Reshaping a nanobody against a bacterial lipocalin-like protein

A surface that mixes greasy side chains with carboxylates poses a double problem. A binder must cover the nonpolar part closely enough to displace water, yet avoid burying the acidic groups without a partner. The target here, a bacterial lipocalin-like domain-containing protein, offered such a site, with isoleucine, methionine and aromatic residues on its strands and aspartates and glutamates among and around them. The binder was a nanobody of 117 residues. Nothing below was measured: every structure and every effect on binding was a computed prediction.

Target sequence: MKNLLSMLLVFSFLCTIGCEDDEATTSDTVVGVWNMISITILSDGNTMNIDAGSDYSMVMTFNEDGTYSNQGVMDGESHSESGTWSTSGNTLTTIFDDEGETITDVWDYTLSGSSLSITITDTDEEGTFTITYNFTKG

Starting nanobody: EVQLVESGGGLVQTGGSLRLSCTASGSISRLFFAGWYRQVPGTQYELVAGIFVDGTTNYEDSVKGRFTISRDNAKNTLYLQMNSLKPEDTGMYYCAGMRLRDRKRSWGQGTQVTVSS

A model of the two together, with the target as the first chain:
């Protein structure tokens, strides 16, 4: 059965207690303005990296009040979205309205200093296809 | 959403050649990833060959040197040239493609390739 959306996400409860908090001078959150610098694709053991450019650009803003916005170019076309966000452990959840439909995305995220990476995985009988968006704080 | 339609499958003898085609409803040059998968019924799909938006290609080990993926942006078509075919290449071949904005792969309906001894 071919899926139209690989959002059959395992709620991966990462049991890892982060010891890396000792490396930061402040408590880091996703709050802020983030500029995408690259996209990383992992498919069947192969890794590919594409730098941000005219066909792929993204600025994500996460506000303290729980709202977010995303502005840029995706697949050569202008893209904007806005909605709400939350985090739980290593999981970032975004919720936005798209043409009258509420869309919930669940990302794995990694935050280290001025770097943010968010990852979605398409896993089905055809295998695993992982997309990671890499950002730097603006 | 991208709609994909495959053609070019059929019956061929061992050692023969086939060329599969996949026509896209949107611009194939803007697909972040496009590729050919195959499945023997009752088994998992396997990626046979893929091409990324920057032109980088990837091949499954058993087809390297025999199969070639390519795209023709002017014809909006993805190709798989299959040479030196073996009975183990028999299966249903699917074209797949992904725009990043869709966050998922789109799939064709498949075309049967049968390699007889």
């Amino acid at each position: 059965m071919k899926n139209l959306l690989s959002m059959l996400l395992v709620f991966s409860f990462l049991c890892t207690i982060g010891c890396e908090d000792d490396e930061a001078t402040t408590s880091d959150t996703v709050v802020g303005v983030w500029n995408m610098i690259s996209i990383t694709i992992l498919s069947d053991g192969n890794t590919m990296n594409i730098d941000a450019g005219s066909d792929y650009s993204m600025v994500m803003t996460f506000n303290e009040d729980g709202t977010y916005s995303n502005q840029g170019v995706m697949d050569g076309e202008s893209h904007s979205e806005s909605g709400t966000w939350s985090t739980s452990g290593n999981t970032l959840t975004t919720i936005f309205d798209d043409e009258g439909e509420t869309i919930t995305d669940v990302w794995d995220y990694t935050l280290s200093g001025s770097s943010l990476s968010i990852t979605i995985t398409d896993t089905d009988e055809e295998g695993t296809f992982t997309i990671t968006y890499n950002f730097t704080k603006g | 959403e991208v709609q994909l339609v495959e053609s070019g499958g059929g019956l061929v003898q061992t050692g023969g050649s086939l060329r599969l085609s996949c026509t896209a409803s949107g611009s194939i040059s803007r697909l972040f990833f496009a590729g050919w998968y195959r499945q023997v019924p009752g088994t998992q799909y396997e990626l046979v060959a893929g091409i990324f938006v920057d032109g980088t290609t990837n091949y499954e080990d058993s087809v390297k040197g025999r199969f070639t993926i390519s795209r023709d942006n002017a014809k909006n078509t993805l190709y798989l040239q299959m040479n030196s075919l073996k009975p183990e290449d028999t299966g249903m071949y699917y074209c797949a493609g992904m725009r990043l904005r869709d966050r998922k792969r789109s799939w064709g309906q498949g075309t049967q390739v049968t390699v007889s001894s």

Residues are numbered sequentially along each chain, not by an antibody scheme. Each mutant was built on, and compared with, the best design up to that point, called the template. All substitutions were in the binder.

Mutant 1. The substitution R99→S shortened a CDR3 arginine that had rested against D75, in a loop of the target. Compared with the template, it produced about equivalent predicted binding, so the template stayed. The serine only grazed D75, and the nanobody shifted: its F52 reached the target's N46 and its V53 reached M48, while its F32 left I39, I50 and Y56. The arginine had formed no salt bridge, which may explain why its charge could be spared.

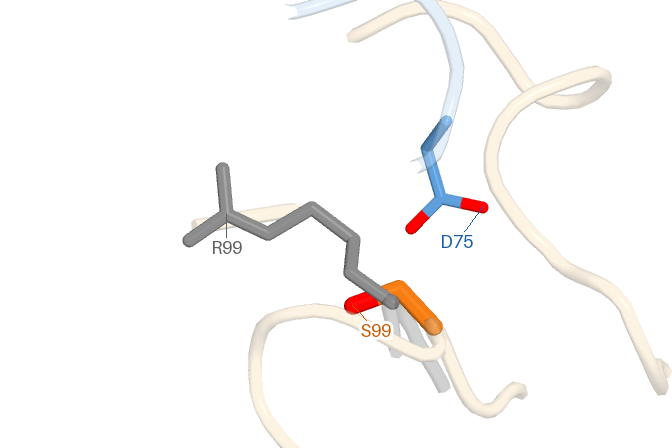
R99→S beside the target's D75, with the old side chain in gray, the new one in orange and target residues in blue. Dashes in these pictures mark polar contacts in a single prediction; only those that persist from model to model count as bonds in the text.

Mutant 2. F32→Y and F33→G changed neighboring rings in CDR1. F32 had sat among the target's I39, I41, I50 and Y56, and F33 had leaned on the target's F129. The pair was expected to weaken the complex and was not kept. The mutant could not be placed reliably on the target, leaving no new contacts to read. A hydroxyl may have been unwelcome among isoleucines, and glycine both removed a ring and could have loosened the loop, but the two effects could not be separated.

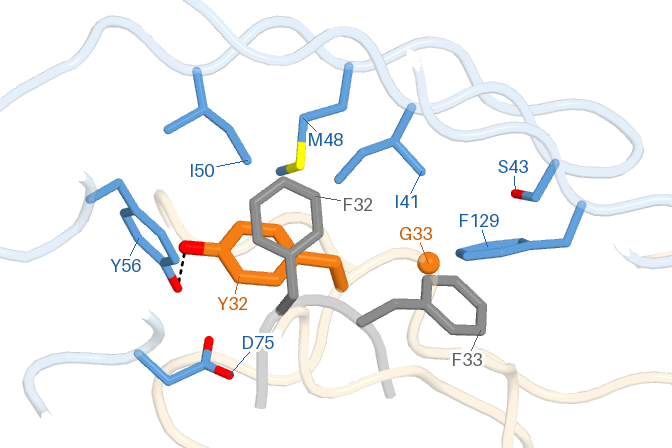
F32→Y and F33→G, with target residues including I41, I50, Y56 and F129.

Mutant 3. R103→I replaced a CDR3 arginine that had lain against the target's strand residues D105 and W107, forming a salt bridge with the aspartate. Introducing it lowered the predicted affinity, and the template stood. No trustworthy binding geometry emerged. Arginine can lay its long side chain along an aromatic ring while pairing its tip with a carboxylate. Isoleucine is shorter and uncharged, so it probably could not serve both purposes.

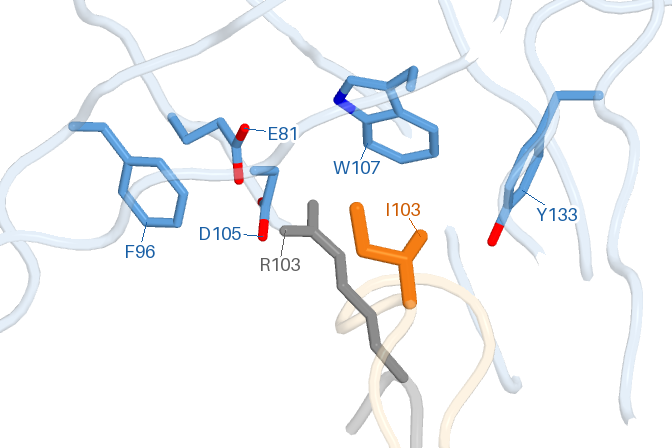
R103→I, with the target's E81, F96, D105, W107 and Y133.

Mutant 4. M98→K and R103→Y both fell in CDR3. M98 had nestled against the target's nonpolar F129 and I131, while R103 had engaged its D105 and W107. Modelled binding suffered, and neither substitution was adopted. The placement of this mutant was also uncertain. Lysine would have brought a charge to a greasy patch, and tyrosine, like isoleucine before it, could not form the salt bridge. Either could have been responsible.

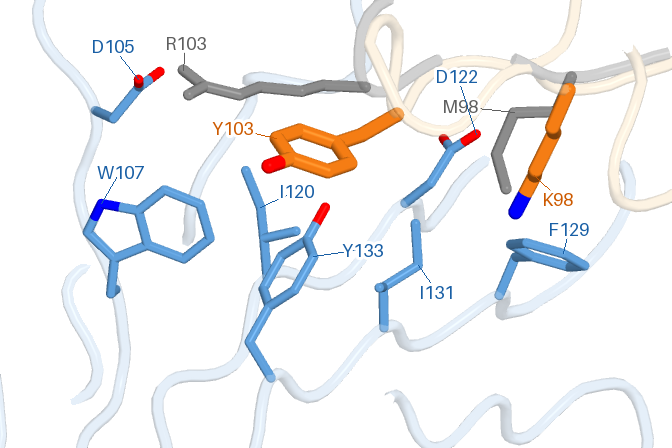
M98→K and R103→Y laid onto the template's pose, with target residues including D105, W107, F129 and I131.

Mutant 5. D54→W in CDR2 was combined with R101→F in CDR3. D54 had touched the target's I50, and R101 had formed a salt bridge with the target's E77 and a backbone hydrogen bond to D75. Binding dropped, per the model, and the template was retained. The tryptophan spread over the target's I41, S43 and M48, and the phenylalanine met M74, keeping the backbone bond but not the salt bridge. As the nanobody shifted, its R99 took over E77 and its L47 reached E126, but its F32 lost I39, I50 and Y56. The new contacts apparently did not repay those losses, though neither substitution could be blamed individually.

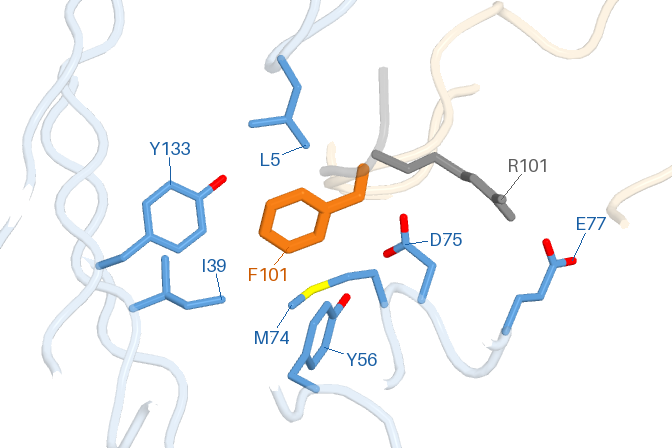
R101→F, with target residues including Y56, M74, D75 and E77.

Mutant 6. L100→Q put a polar amide in place of a CDR3 leucine that had contacted the target's I39, Y56, M74 and I131, with a backbone hydrogen bond to D75. It gave much the same computed binding as the template, which remained in place. Glutamine kept Y56 and M74 and added Y133, but gave up the isoleucines and the hydrogen bond. The binder's R101 also lost its bonds to D75 and E77. The contacts did not explain why these losses cost so little.

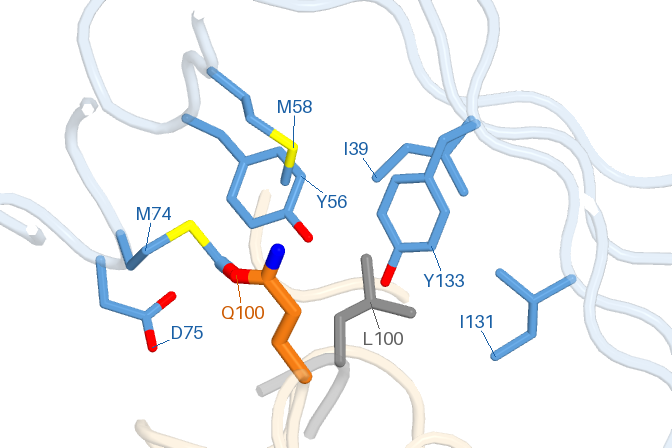
L100→Q, with target residues including I39, Y56, M74, I131 and Y133.

Mutant 7. L100→Q was next paired with K104→Y, also in CDR3. The leucine had occupied the largely nonpolar patch just described, whereas the lysine had only brushed the target's D122. The pair was expected to leave the complex essentially unchanged and was not carried forward. The glutamine now touched only the target's M74, and the tyrosine settled against D122. Since L100→Q alone had been neutral, the tyrosine seemed to add little.

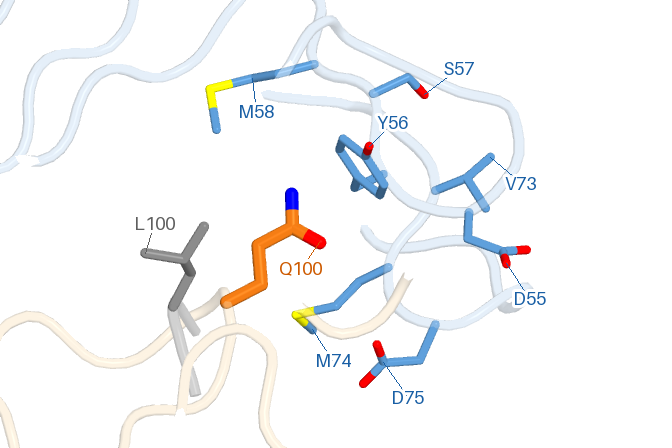
L100→Q in mutant 7, with target residues including Y56, M58, M74 and D75.

Mutant 8. F32→L and R101→F altered the CDR1 ring that lay among the target's I39, I41, I50 and Y56, and the CDR3 arginine that bonded to its D75 and E77. Introducing them lowered the predicted affinity, so the template was kept. Leucine held only the target's I41 and I50, the new phenylalanine touched H79 without either of the arginine's bonds, and the binder's V53 gained I50. Both mutants carrying R101→F had fared worse, which suggested that the charge was useful, but each had included another substitution.

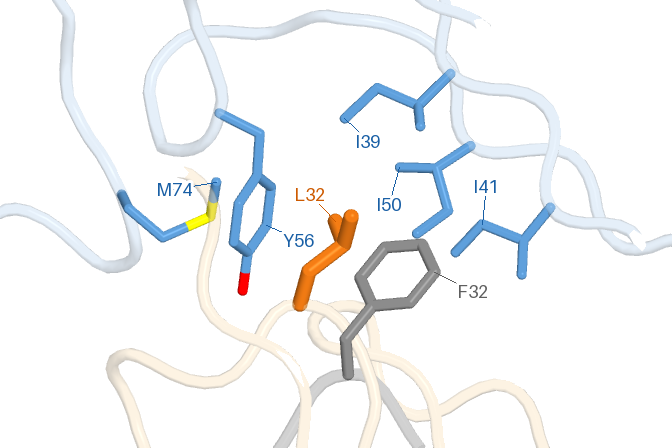
F32→L, with the target's I39, I41, I50, Y56 and M74.

Mutant 9. F32→L was then combined with R105→M in CDR3. F32 had covered the same hydrophobic cluster, and the binder's R105 had lain on the target's F129 while forming salt bridges with D122 and D124. Computed binding suffered, and the template did not change. The model found no dependable arrangement for the complex. Methionine could imitate the nonpolar stem of arginine but not its charge, so lost ion pairs, the smaller residue at position 32, or both may have been at fault.

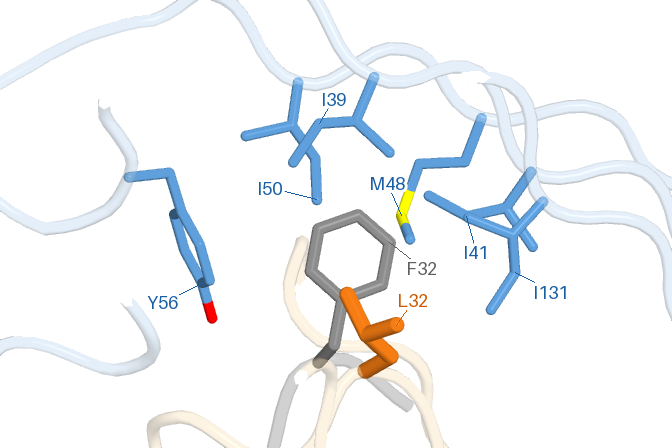
F32→L in mutant 9, with target residues including I39, I41, I50 and Y56.

Mutant 10. F52→Y in CDR2 and M98→L in CDR3 were both conservative substitutions. F52 had rested on the target's I41 and M48, and M98 on its F129 and I131. Binding rose, per the model, and this mutant became the template. Tyrosine kept only M48 and leucine only F129, while the binder's F32 exchanged the target's I39 for M48. The contacts alone did not account for the gain. Leucine is less flexible than methionine and may have been easier to fix in place, but neither substitution was tested alone.

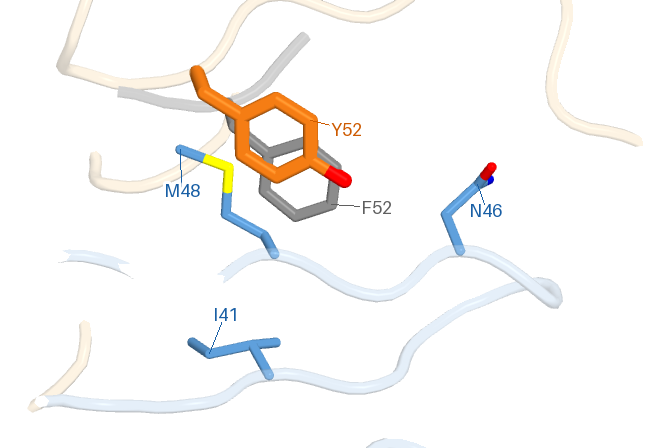
F52→Y, with the target's I41, N46 and M48.

Mutant 11. V53→R and D54→W changed adjacent CDR2 residues. V53 had touched the target's Y56, and D54 by now made only glancing contact with M48. Together they produced tighter predicted binding than the template, and both were carried forward. The arginine formed a salt bridge with the target's loop residue D55 and lay against D75, hydrogen bonding to its backbone. The tryptophan covered M48. In the binder's CDR3, L100 gained D75 and lost I39, and R101 gained H79 and lost its backbone bond to D75. Adding a positive charge and removing a negative one plausibly suited this acidic surface. D54→W had also appeared in the weaker mutant 5, however, so the credit belonged to the pair.

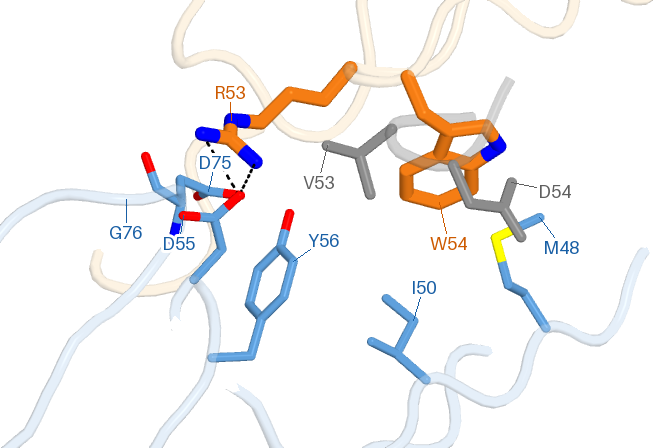
V53→R and D54→W, with target residues including M48, I50, D55, Y56 and D75.

Mutant 12. F32→I in CDR1 was paired with R105→G in CDR3. In this template, F32 had contacted the target's I41, M48, I50 and Y56, and R105 had lain on its F129 with salt bridges to D44 and D124. The pair was expected to weaken the complex greatly and was discarded. Isoleucine lost M48, glycine offered only a backbone hydrogen bond to D122, and the nanobody shifted. The binder's R53 gained a hydrogen bond to Y56, its R99 reached D75, and its L100 moved from D75 to I131. These adjustments evidently could not offset the loss of a ring and a charged side chain, whichever mattered more.

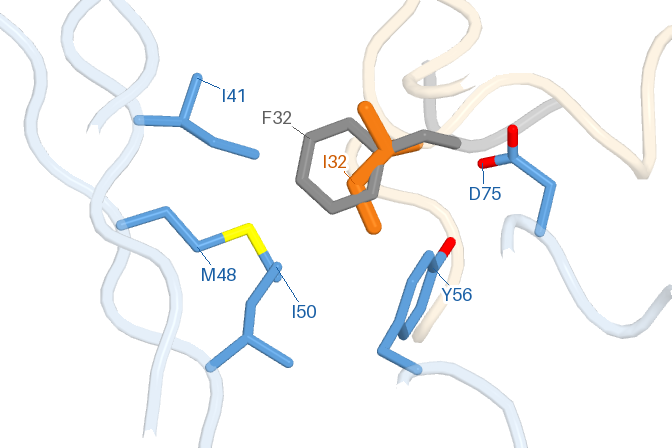
F32→I, with the target's I41, M48, I50, Y56 and D75.

Mutant 13. R99→S returned on the current template, where this CDR3 arginine only skimmed the target's D75 and E77. Introducing it raised the predicted affinity, and the mutant became the new template. The serine itself hardly met D75, but its neighbors benefited: the binder's L100 regained the target's I39 and I131, and its R101 recovered the backbone hydrogen bond to D75. A smaller residue may have let the loop settle, perhaps because R53 now occupied the space near D75. The same substitution had been neutral in mutant 1, so its value appeared to depend on its surroundings.

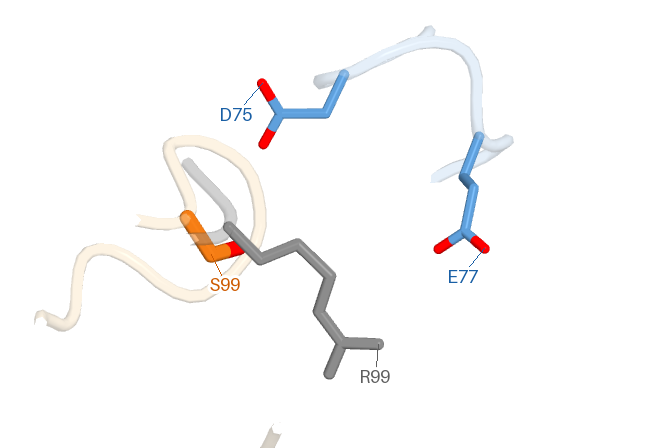
R99→S in mutant 13, with the target's D75 and E77.

Mutant 14. F32→W enlarged the CDR1 ring that now sat on the target's I41, M48 and I50. Modelled binding suffered badly, and the template was kept. Tryptophan touched the same residues, but the binder's R53 lost its close packing with D55, its W54 left I50, and its L100 left I39. The larger ring probably held the adjoining loops away from the target. Smaller and more polar replacements had also fared worse, although always alongside another substitution, suggesting that the spot needed the particular shape of phenylalanine.

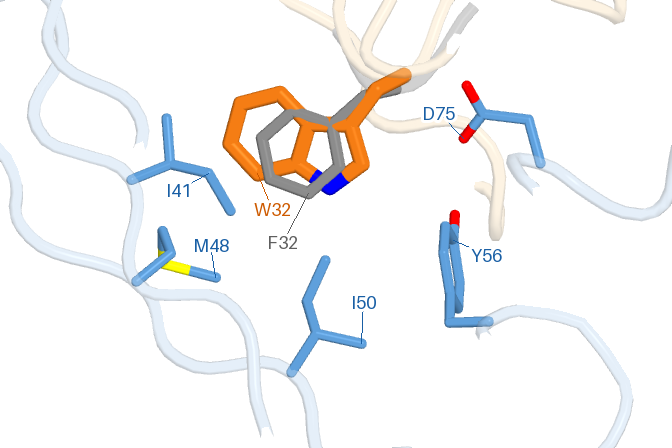
F32→W, with the target's I41, M48, I50, Y56 and D75.

Mutant 15. L98→A trimmed the CDR3 leucine that had rested on the target's F129. Binding dropped steeply, per the model, and the substitution was not retained. Alanine still touched F129, but the binder's framework residues Y37 and L47 both lost contact with the target's loop residue D44. A methyl group probably filled too little space to support this part of the interface, where the bulkier nonpolar methionine and leucine had both been accommodated.

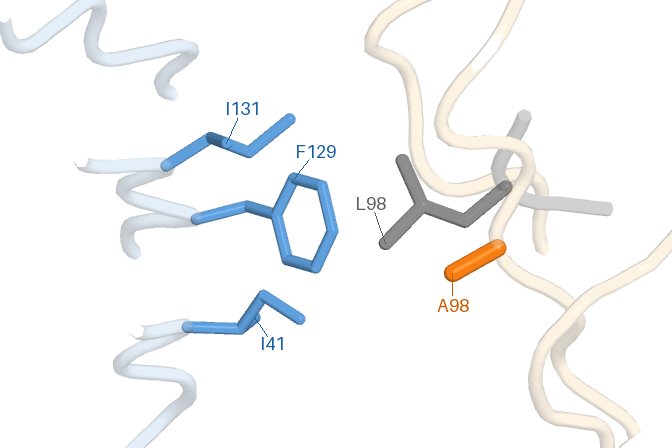
L98→A, with the target's I41, F129 and I131.

The best design overall was mutant 13, which carried F52→Y, V53→R, D54→W, M98→L and R99→S. It was predicted to bind far better than the starting nanobody, and its interface was modelled with confidence.

Final nanobody: EVQLVESGGGLVQTGGSLRLSCTASGSISRLFFAGWYRQVPGTQYELVAGIYRWGTTNYEDSVKGRFTISRDNAKNTLYLQMNSLKPEDTGMYYCAGLSLRDRKRSWGQGTQVTVSS

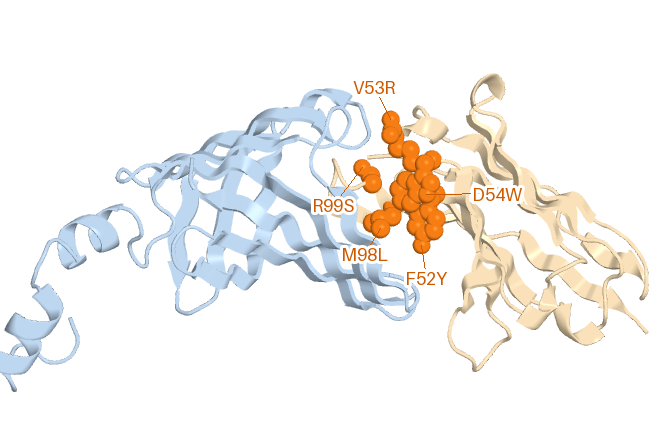
The whole final complex, with the target in pale blue, the binder in pale orange and the side chains that differ from the start as orange spheres.

Against this target, the predictions favored well-fitted nonpolar side chains over the strands. The binder's F32 covered the target's I41, M48 and I50, with Y52 and W54 joining it on M48, and the binder's L98 rested on the target's F129. The binder's L100 contacted I39, I41, Y56 and I131, although glutamine had been tolerated there on the starting template. The framework contributed too, with Y37 and L47 on the target's D44, and Y45 and the binder's W107 on E126.

For the target's acidic groups, the predictions favored arginine. The binder's R53 paired with D55, its R30 and R101 with E77, its R103 with E81 and D105, and its R105 with D44. The case was clearest at position 103, since arginines 101 and 105 were only replaced in combination and R30 was never varied. Positive charge was not useful everywhere: at position 99, where arginine made no salt bridge in any template, serine did as well or better. The changes to avoid, on these predictions, were enlarging or otherwise reshaping F32, shrinking position 98 to alanine, and removing the charge from positions 101, 103 or 105.